# Nanobody substitutions against an Actinomycetota single-stranded DNA-binding protein

The target is a single-stranded DNA-binding protein from Actinomycetota, possibly just one domain of it.

Target sequence: MRLHGRWQGALERELPSGDRLVTARVVVARPEGGVDALDCAVWPPGLRRRVLAWADGTQVEVAGSLRRRFFRTPAGAASRYEVQVQQIRRAPGPRGRRAATS

Starting nanobody, numbered sequentially along the chain: QVQLQESGGGLVQAGGSLRLSCAASGRTSIIAAMGWFRQAPGKEREFVAAIFWSFGDTYDADSVKGRFAISRDNAKNTVYLQMNSLKPEDTAVYYCAASEDENWTGDTSPDVYWGQGTQVTVSS

This is the structural model for those sequences.
């Protein structure tokens, strides 16, 4: 799947296994108004380093696979759909947009 | 591996507001969730609120729902508890907690990290 939107809330975590990941959201505008916020997970080290350098609100293009994760919470069992990020790059902003992508 | 430091406690009149802060230090990348518990004299430590680090989901105990709000500042590894419409029954020592478990249910298992506590006293 491919998404275009604003990158927000990037945070790196270390799992008990020692593996690391970055979590964030891509906020996608709907054609009819409102937004969809899609949870993203970034596992590859190079991509993690790249996205951690970006400020909240950075416009991005994301390609990845949709995954459903199951977990427990203080309010009971829950699940979350996440985009497992395979490719991600900055998109041109409205004011500084170029004809070619960066 | 993780140290937690609370601040912001004190004496406040019923109906008033108070904001608690908890700063995490050490190996903070292992934190999956942070939260607040409270313990009144002679009572068990009780869950108040939690926030999950990755996506910012929050959970509140029914006794504080609509009055307390947990939030975080990712840049400072800090969580806050905004406490509004305070009641005398909110009087307790408030403890910051952190868990490595992304499936944390707000329990007090041995692998939870704790702060030293901060006293909140609500006078009528």
């Amino acid at each position: 799947m491919r998404l275009h939107g604003r990158w927000q809330g990037a945070l790196e975590r270390e799992l008990p296994s020692g593996d690391r990941l970055v979590t964030a959201r891509v906020v996608v505008a709907r054609p009819e108004g409102g937004v969809d916020a899609l949870d993203c997970a970034v596992w590859p080290p190079g991509l993690r380093r790249r996205v951690l350098a970006w400020a909240d609100g950075t416009q991005v293009e994301v390609a990845g696979s949709l995954r459903r994760r199951f977990f427990r919470t203080p309010a009971g069992a829950a699940s979350r759909y996440e985009v497992q990020v395979q490719q991600i790059r900055r998109a041109p902003g409205p004011r500084g947009r170029r004809a070619a992508t960066s | 591996q993780v140290q937690l430091q609370e601040s912001g406690g004190g004496l406040v009149q019923a109906g008033g507001s108070l904001r608690l802060s908890c700063a995490a230090s050490g190996r903070t990348s292992i934190i999956a969730a942070m939260g607040w518990f409270r313990q009144a004299p002679g009572k068990e430590r009780e869950f108040v609120a939690a926030i999950f680090w990755s996506f910012g989901d929050t959970y509140d105990a029914d006794s504080v729902k609509g009055r307390f709000a947990i939030s975080r500042d990712n840049a400072k590894n800090t969580v806050y508890l905004q406490m509004n419409s305070l009641k005398p029954e909110d009087t307790a020592v408030y403890y910051c907690a952190a868990s490595e478990d992304e499936n944390w249910t707000g329990d007090t298992s041995p692998d939870v990290y704790w702060g030293q506590g901060t006293q909140v006293t609500v006078s009528s």

Every structure and effect here is computed, by comparing predicted interfaces, and none is measured.

## A33→F

The binder's A33, in CDR1, has no lasting contact with the target. The first candidate replaces its methyl group with a phenylalanine side chain.

The substitution is predicted to be neutral, so the starting design remains the incumbent, the best design so far. F33 only grazes target T73. Nearby, the binder's F52 and Y59 trade target P74 for R80 and A78 respectively, which suggests that contacts are rearranged with little net gain.

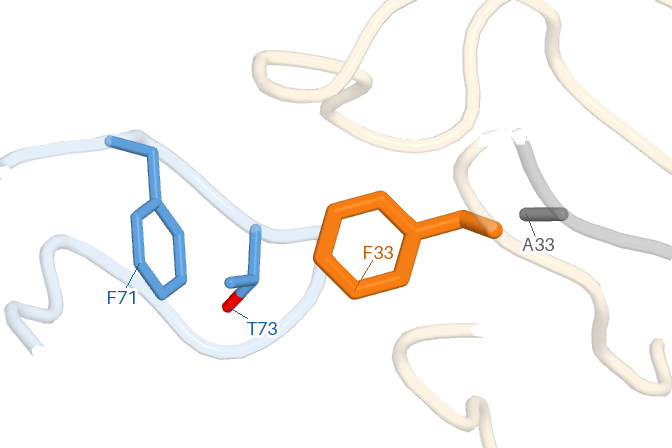
A33→F beside target F71 and T73, with the old side chain in gray, the new one in orange and target residues in blue. In every panel, a dashed line is a polar contact in that particular model; the description keeps to bonds found in a majority of the models.

## I31→P

Also in CDR1, the binder's I31 uses its backbone to hydrogen-bond to target R13. Here it becomes proline.

The modelled interaction gets much weaker, and the binder has no reliable placement on the target. Proline lacks an amide hydrogen and restricts the backbone, so it may distort the loop, though there are no trustworthy contacts to confirm this.

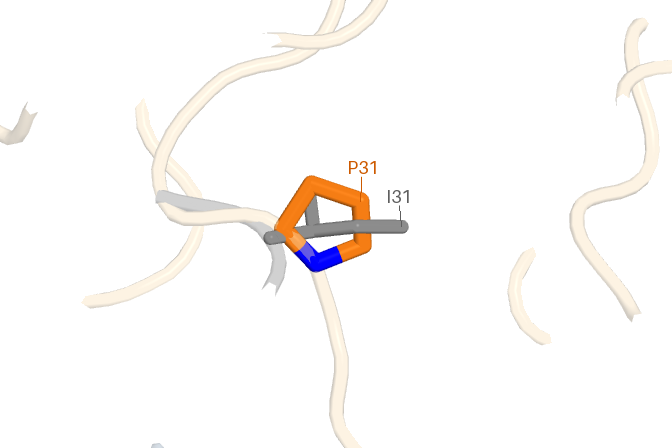
I31→P laid onto the incumbent's pose, with no target residue near enough to draw.

## S29→K and S54→L

This candidate replaces two binder serines. S29 in CDR1 hydrogen-bonds to target E14, including backbone to backbone. S54 in CDR2 rests against target T23 and bonds to it through its own backbone.

Together the substitutions are predicted to be strongly deleterious, leaving no dependable pose. Both put a bulkier side chain where a small one sits close to a target strand. Crowding is plausible, but either substitution could be responsible.

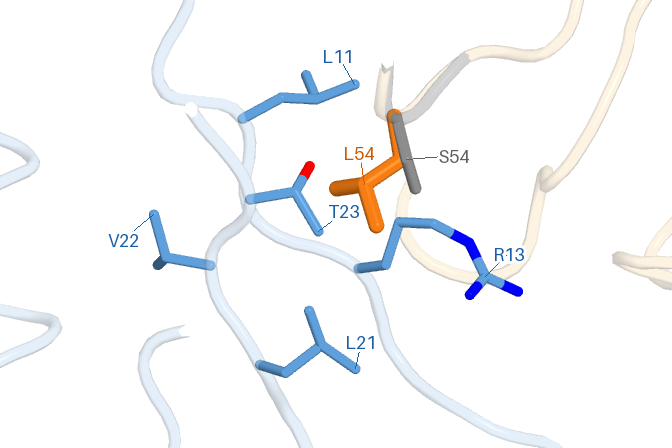
S54→L laid onto the incumbent's pose, near target L11, R13, L21, V22 and T23.

## I30→F and S54→K

The binder's I30, which lies against target E14, becomes phenylalanine. At the same time S54, next to target T23, becomes lysine.

Again the modelled interaction weakens sharply and the binder's position is uncertain. Lysine would bring length and positive charge close to target R13, while the new ring might disturb CDR1. The pair does not separate these possibilities.

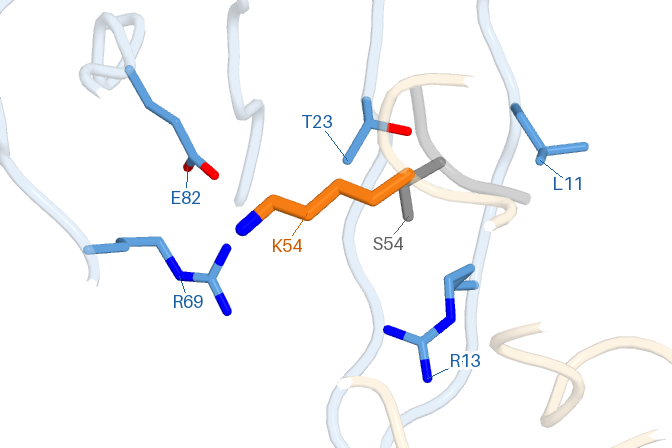
S54→K laid onto the incumbent's pose, near target L11, R13, T23, R69 and E82.

## F55→I

The binder's F55, in CDR2, lies against target T23, R25, D39, R80 and E82, and its backbone hydrogen-bonds to R25. This candidate tries isoleucine there.

The change is predicted to be highly deleterious, and no credible pose emerges. Hydrophobicity alone is apparently not enough. A flat ring can spread across the aliphatic parts of these polar side chains, which a shorter, branched residue probably cannot do.

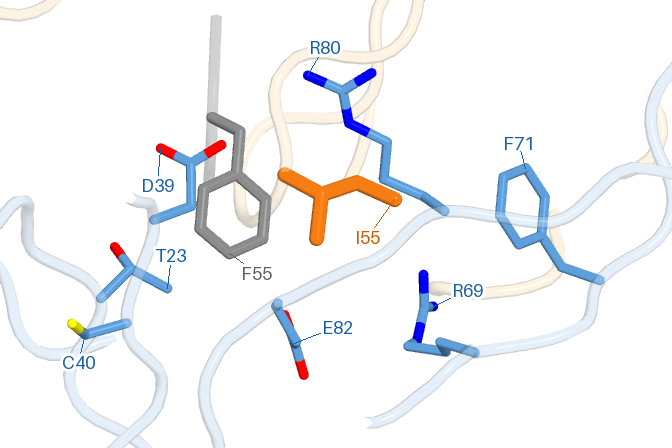
F55→I with target T23, D39, C40, R69, F71, R80 and E82.

## V112→T

V112 sits in the binder's CDR3 and makes no consistent target contact. Threonine keeps its shape while swapping a methyl for a hydroxyl.

The modelled interaction gets stronger, and this candidate becomes the incumbent. T112 also stays clear of the target, but contacts shift elsewhere. Binder framework residues F37 and F47 gain target P74 and A75 respectively, and F52 gains target F71. Meanwhile the binder's I31, W53 and Y59 let go of target R13, L11 and P74, in that order. An indirect effect on CDR3's conformation is possible, but the contacts do not establish a cause.

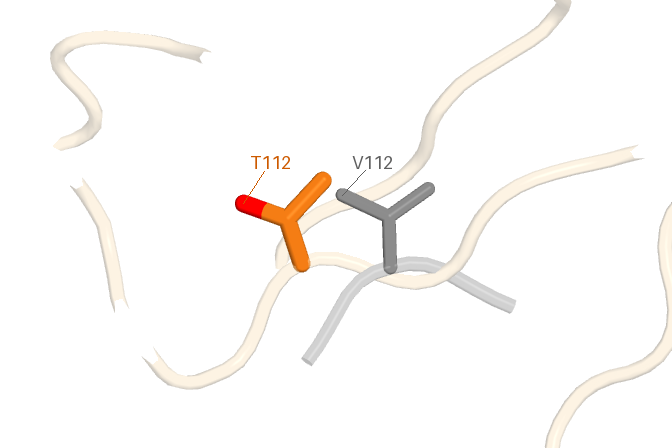
V112→T, with no target residue close enough to be drawn.

## F55→M

In the new incumbent, the binder's F55 covers target T23, D39, C40, R80 and E82. This candidate substitutes flexible methionine.

The predicted effect is deleterious. M55 retains T23, D39, R80 and the backbone bond to target R25, but no longer reaches C40 or E82. The binder's W53 regains target L11 without making up the difference. A slender chain seems to cover this patch less fully than a ring does.

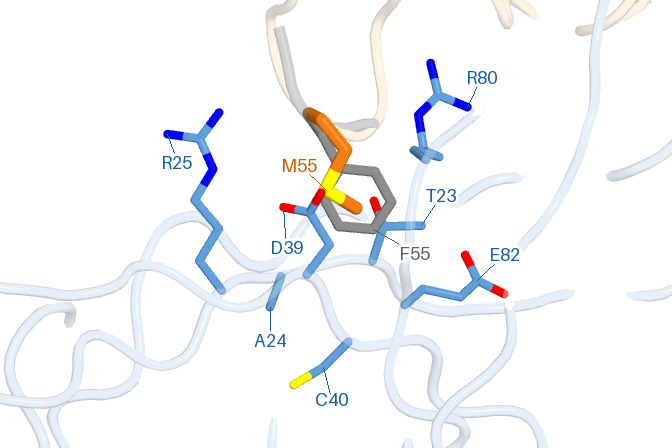
F55→M among target T23, A24, R25, D39, C40, R80 and E82.

## F52→V

The binder's F52, in CDR2, leans on target F71 and T73. It is shortened here to valine.

This weakens the modelled interaction. V52 has no sustained contact with the target, and the binder's F37 and F47 lose P74 and A75, although Y59 picks up both. F55 also slips off target T23. Valine is probably too short to reach the strand that the ring touches.

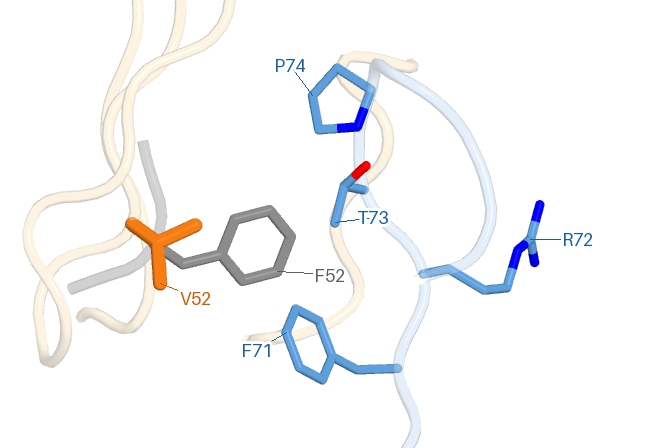
F52→V facing target F71, R72, T73 and P74.

## I30→L and Y59→G

The binder's I30, against target E14, changes to its isomer leucine. Y59 in CDR2, which touches target T73 and A78, changes to glycine.

The combination is predicted to be severely deleterious, with no settled binding pose. Removing the tyrosine takes away a broad contact surface and loosens the backbone, making it the likelier suspect, but I30→L is not tested alone.

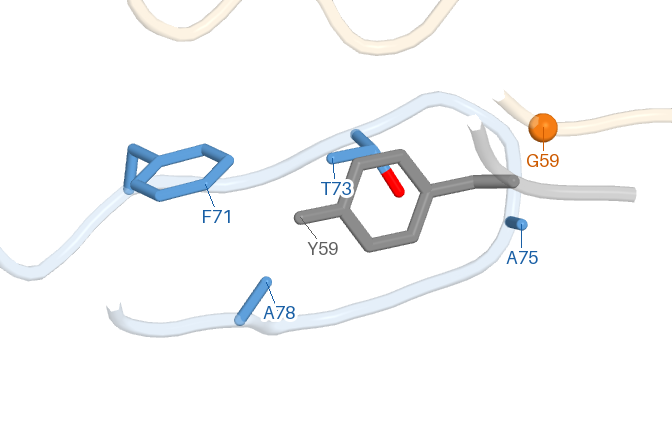
Y59→G beside target F71, T73, A75 and A78.

## F52→I

This candidate returns to the binder's F52 and its contacts with target F71 and T73, now with isoleucine.

The modelled interaction comes out weaker. Like valine, I52 fails to hold the target, and the binder's F37 and W104 both lose target P74. The two results suggest that this position needs the reach or flat face of a ring.

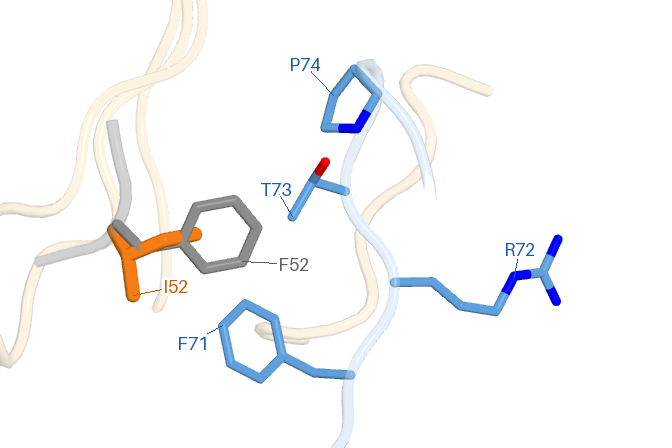
F52→I facing target F71, R72, T73 and P74.

## F52→Y and F55→Y

Both CDR2 phenylalanines receive a hydroxyl. The binder's F52 touches target F71 and T73, while F55 spans target T23, D39, C40, R80 and E82.

The pair is predicted to be beneficial and joins V112→T in the incumbent. Y52 keeps its packing and adds a hydrogen bond to the backbone of target R72. Y55 keeps most of its packing and its backbone bond to target R25, and now hydrogen-bonds to E82 and the C40 backbone. Tyrosine likely suits these sites because it preserves the ring while engaging polar groups nearby. How the benefit divides between the two substitutions is unknown.

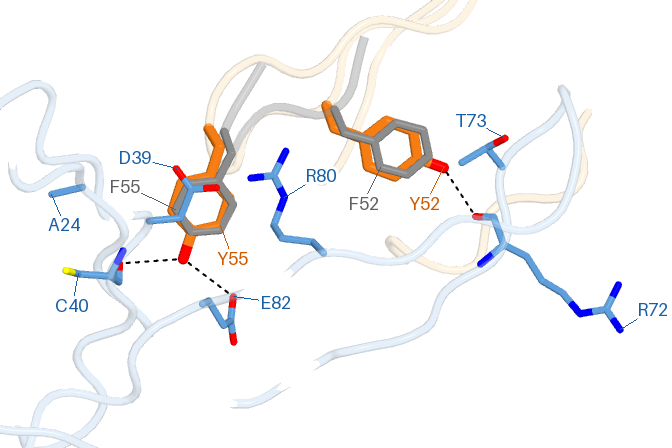
F52→Y and F55→Y with target A24, D39, C40, R72, T73, R80 and E82.

## A33→F in the tyrosine background

The binder's A33 still has no regular target contact. Phenylalanine is tried again, now alongside T112, Y52 and Y55.

This time the modelled interaction strengthens, and F33 is carried forward into the incumbent. The ring settles against target F71 and T73. The backbones of binder S29 and I31 gain hydrogen bonds to target R13, and Y52 gains contact with target R80. The intervening substitutions may have positioned the binder so that the ring can reach a surface it previously only brushed. A neutral substitution can be worth retesting once its surroundings change.

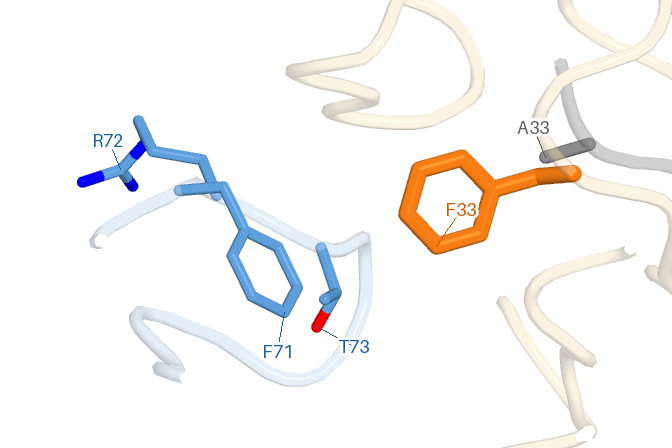
A33→F next to target F71, R72 and T73.

## Y55→G

The binder's Y55 lies across target T23, D39, C40, R80 and E82, with hydrogen bonds to R25, C40 and E82. Glycine removes its side chain altogether.

A large weakening of the modelled interaction follows. G55 only skims target R25, D39 and R80, and the hydrogen bonds at this position disappear. The binder's S29 also loses target R13. A new bond from binder Y52 to target R69 does not compensate, which supports the view that the ring at 55 is an anchor.

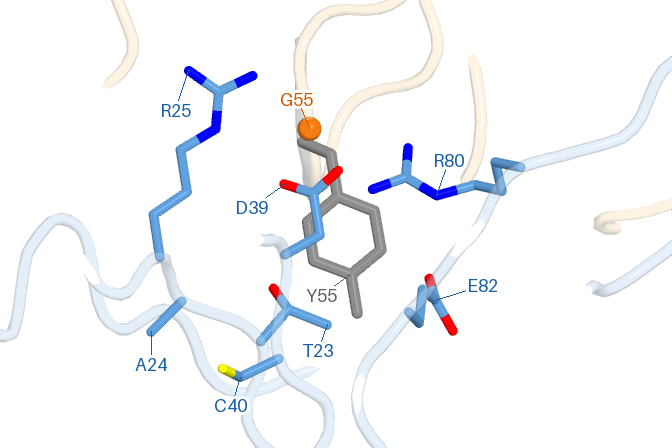
Y55→G among target T23, A24, R25, D39, C40, R80 and E82.

## S54→A

In the incumbent, the binder's S54 sits against target T23 and hydrogen-bonds to both T23 and R13. Alanine deletes just the hydroxyl.

This small change is predicted to be strongly deleterious. A54 still touches T23 but forms neither hydrogen bond, and binder S29 loses its link to R13. The likely cost is a methyl group left in a close, polar site with nothing replacing the lost bonds.

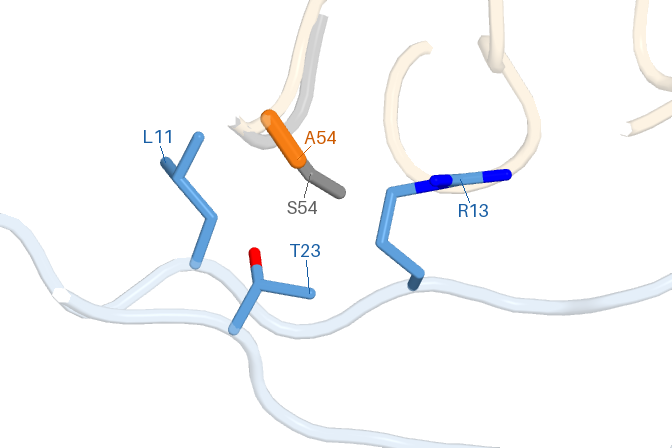
S54→A near target L11, R13 and T23.

## R27→Y

The binder's R27, in CDR1, forms a salt bridge with target E14. This candidate puts tyrosine in its place.

The substitution makes the modelled interaction weaker. Y27 lies against E14 and hydrogen-bonds to it, and binder E102 gains contact with target L15. Even so, a neutral hydroxyl appears to be a poorer partner for this carboxylate than a positive charge.

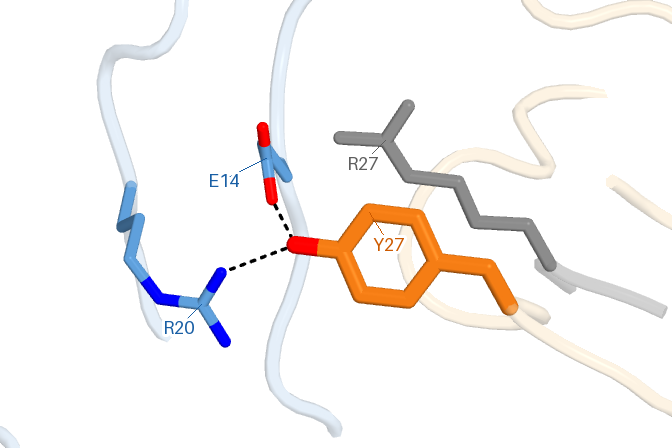
R27→Y with target E14 and R20.

## S54→H

The binder's S54, hydrogen-bonded to target R13 and T23, now becomes histidine, which is also polar but considerably larger.

The modelled interaction is far weaker. H54 touches target L11, R13 and T23 and keeps a hydrogen bond to T23, and binder Y52 and E100 gain contacts too. However, the backbone bonds from binder S29 and I31 to target R13 are lost, as is the one from Y55 to target R25. The ring probably makes room for itself by displacing its neighbours, so extra contacts need not mean a better fit.

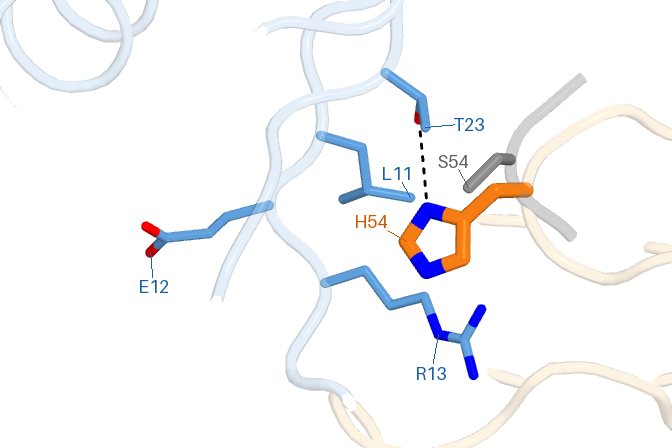
S54→H near target L11, E12, R13 and T23.

## A32→L

The binder's A32, in CDR1, has only a glancing contact with target R13. It is enlarged to leucine.

The result is predicted to be markedly deleterious. L32 engages R13 no more than alanine does. Binder E102 loses its salt bridge to R13 while gaining a backbone bond with target R72, and Y55 loses packing against target C40 and E82. The added bulk may shift the binder's loops, since the contacts at 32 itself explain little.

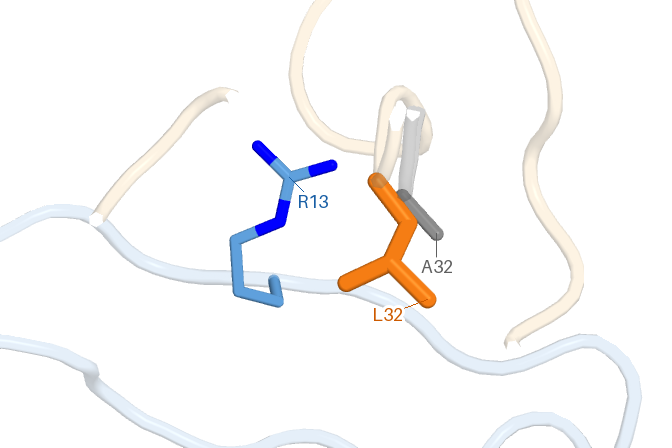
A32→L beside target R13.

## Y55→R and N103→H

The binder's Y55, on the patch around target D39, R80 and E82, becomes arginine. N103 in CDR3, which touches target F71 and hydrogen-bonds to the R72 backbone, becomes histidine.

The modelled interaction weakens greatly, and the binder cannot be placed with confidence. Arginine could pair with the target's acidic residues, but it would also face R25 and R80 and give up the aromatic ring. That fits the other results at 55, though histidine at 103 may contribute as well.

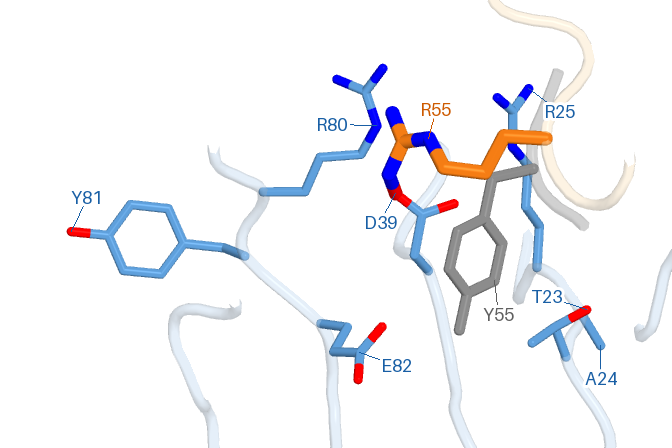
Y55→R among target T23, A24, R25, D39, R80, Y81 and E82.

## S54→G and G106→N

The binder's S54, bonded to target R13 and T23, becomes glycine. G106 in CDR3, at the fringe of target P74, becomes asparagine.

Together they are predicted to be roughly neutral, and the incumbent stays. G54 hydrogen-bonds to T23 through its backbone, while N106 remains marginal to P74. Binder Y52 gains a bond to R13 as S29 loses one. Y55 loses packing against target E82, and an unfavorable approach between binder D57 and target D39 disappears.

The serine hydroxyl is therefore not indispensable in this combination. Glycine may let the backbone bond to T23 in a way that alanine does not, although compensation by N106 cannot be excluded.

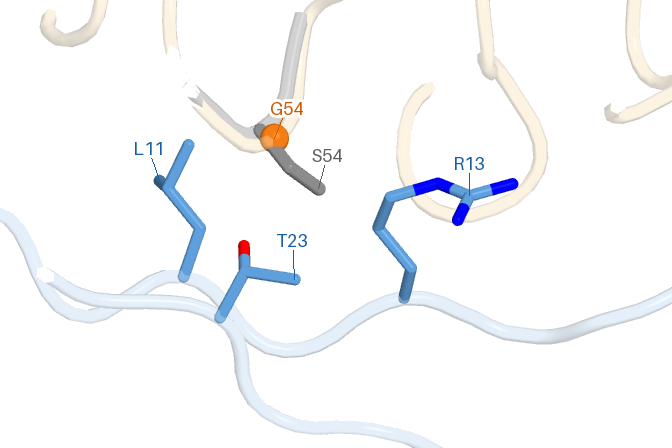
S54→G near target L11, R13 and T23.

## The resulting design

The best design carries A33→F, F52→Y, F55→Y and V112→T. Its modelled interaction is much stronger than that of the starting nanobody, and its predicted interface is moderately confident.

Final sequence: QVQLQESGGGLVQAGGSLRLSCAASGRTSIIAFMGWFRQAPGKEREFVAAIYWSYGDTYDADSVKGRFAISRDNAKNTVYLQMNSLKPEDTAVYYCAASEDENWTGDTSPDTYWGQGTQVTVSS

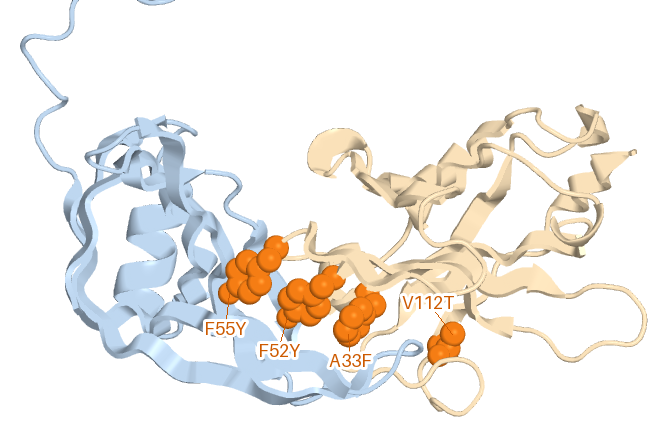
The whole final complex, with the target in pale blue, the binder in pale orange and the substituted side chains as orange spheres.

## What this target wants from a binder

The predictions favor an aromatic ring at binder position 55, covering target T23, D39, C40, R80 and E82. Tyrosine there also hydrogen-bonds to C40 and E82, while isoleucine, methionine and glycine all fare worse than the ring they replace. Next door, position 54 does best when small and able to bond to target T23. Serine serves, and glycine is tolerated alongside G106→N, but alanine and histidine are costly.

Aromatic residues are also favored around the target's F71–A75 stretch. Binder F33 and Y59 meet F71 and T73, while F37, F47 and W104 meet P74. Position 52 prefers a ring to a branched aliphatic side chain, with Y52 ending up against target R80. CDR3 adds hydrogen bonds from N103 and W104 to the target's backbone, and threonine at 112 appears to help indirectly.

At target R13 and E14, the models favor complementary charges, from binder E102 and R27 respectively, supported by backbone bonds from S29 and I31. They argue against proline at 31, leucine at 32, trading away the charge at 27, and added bulk that disturbs these backbone bonds.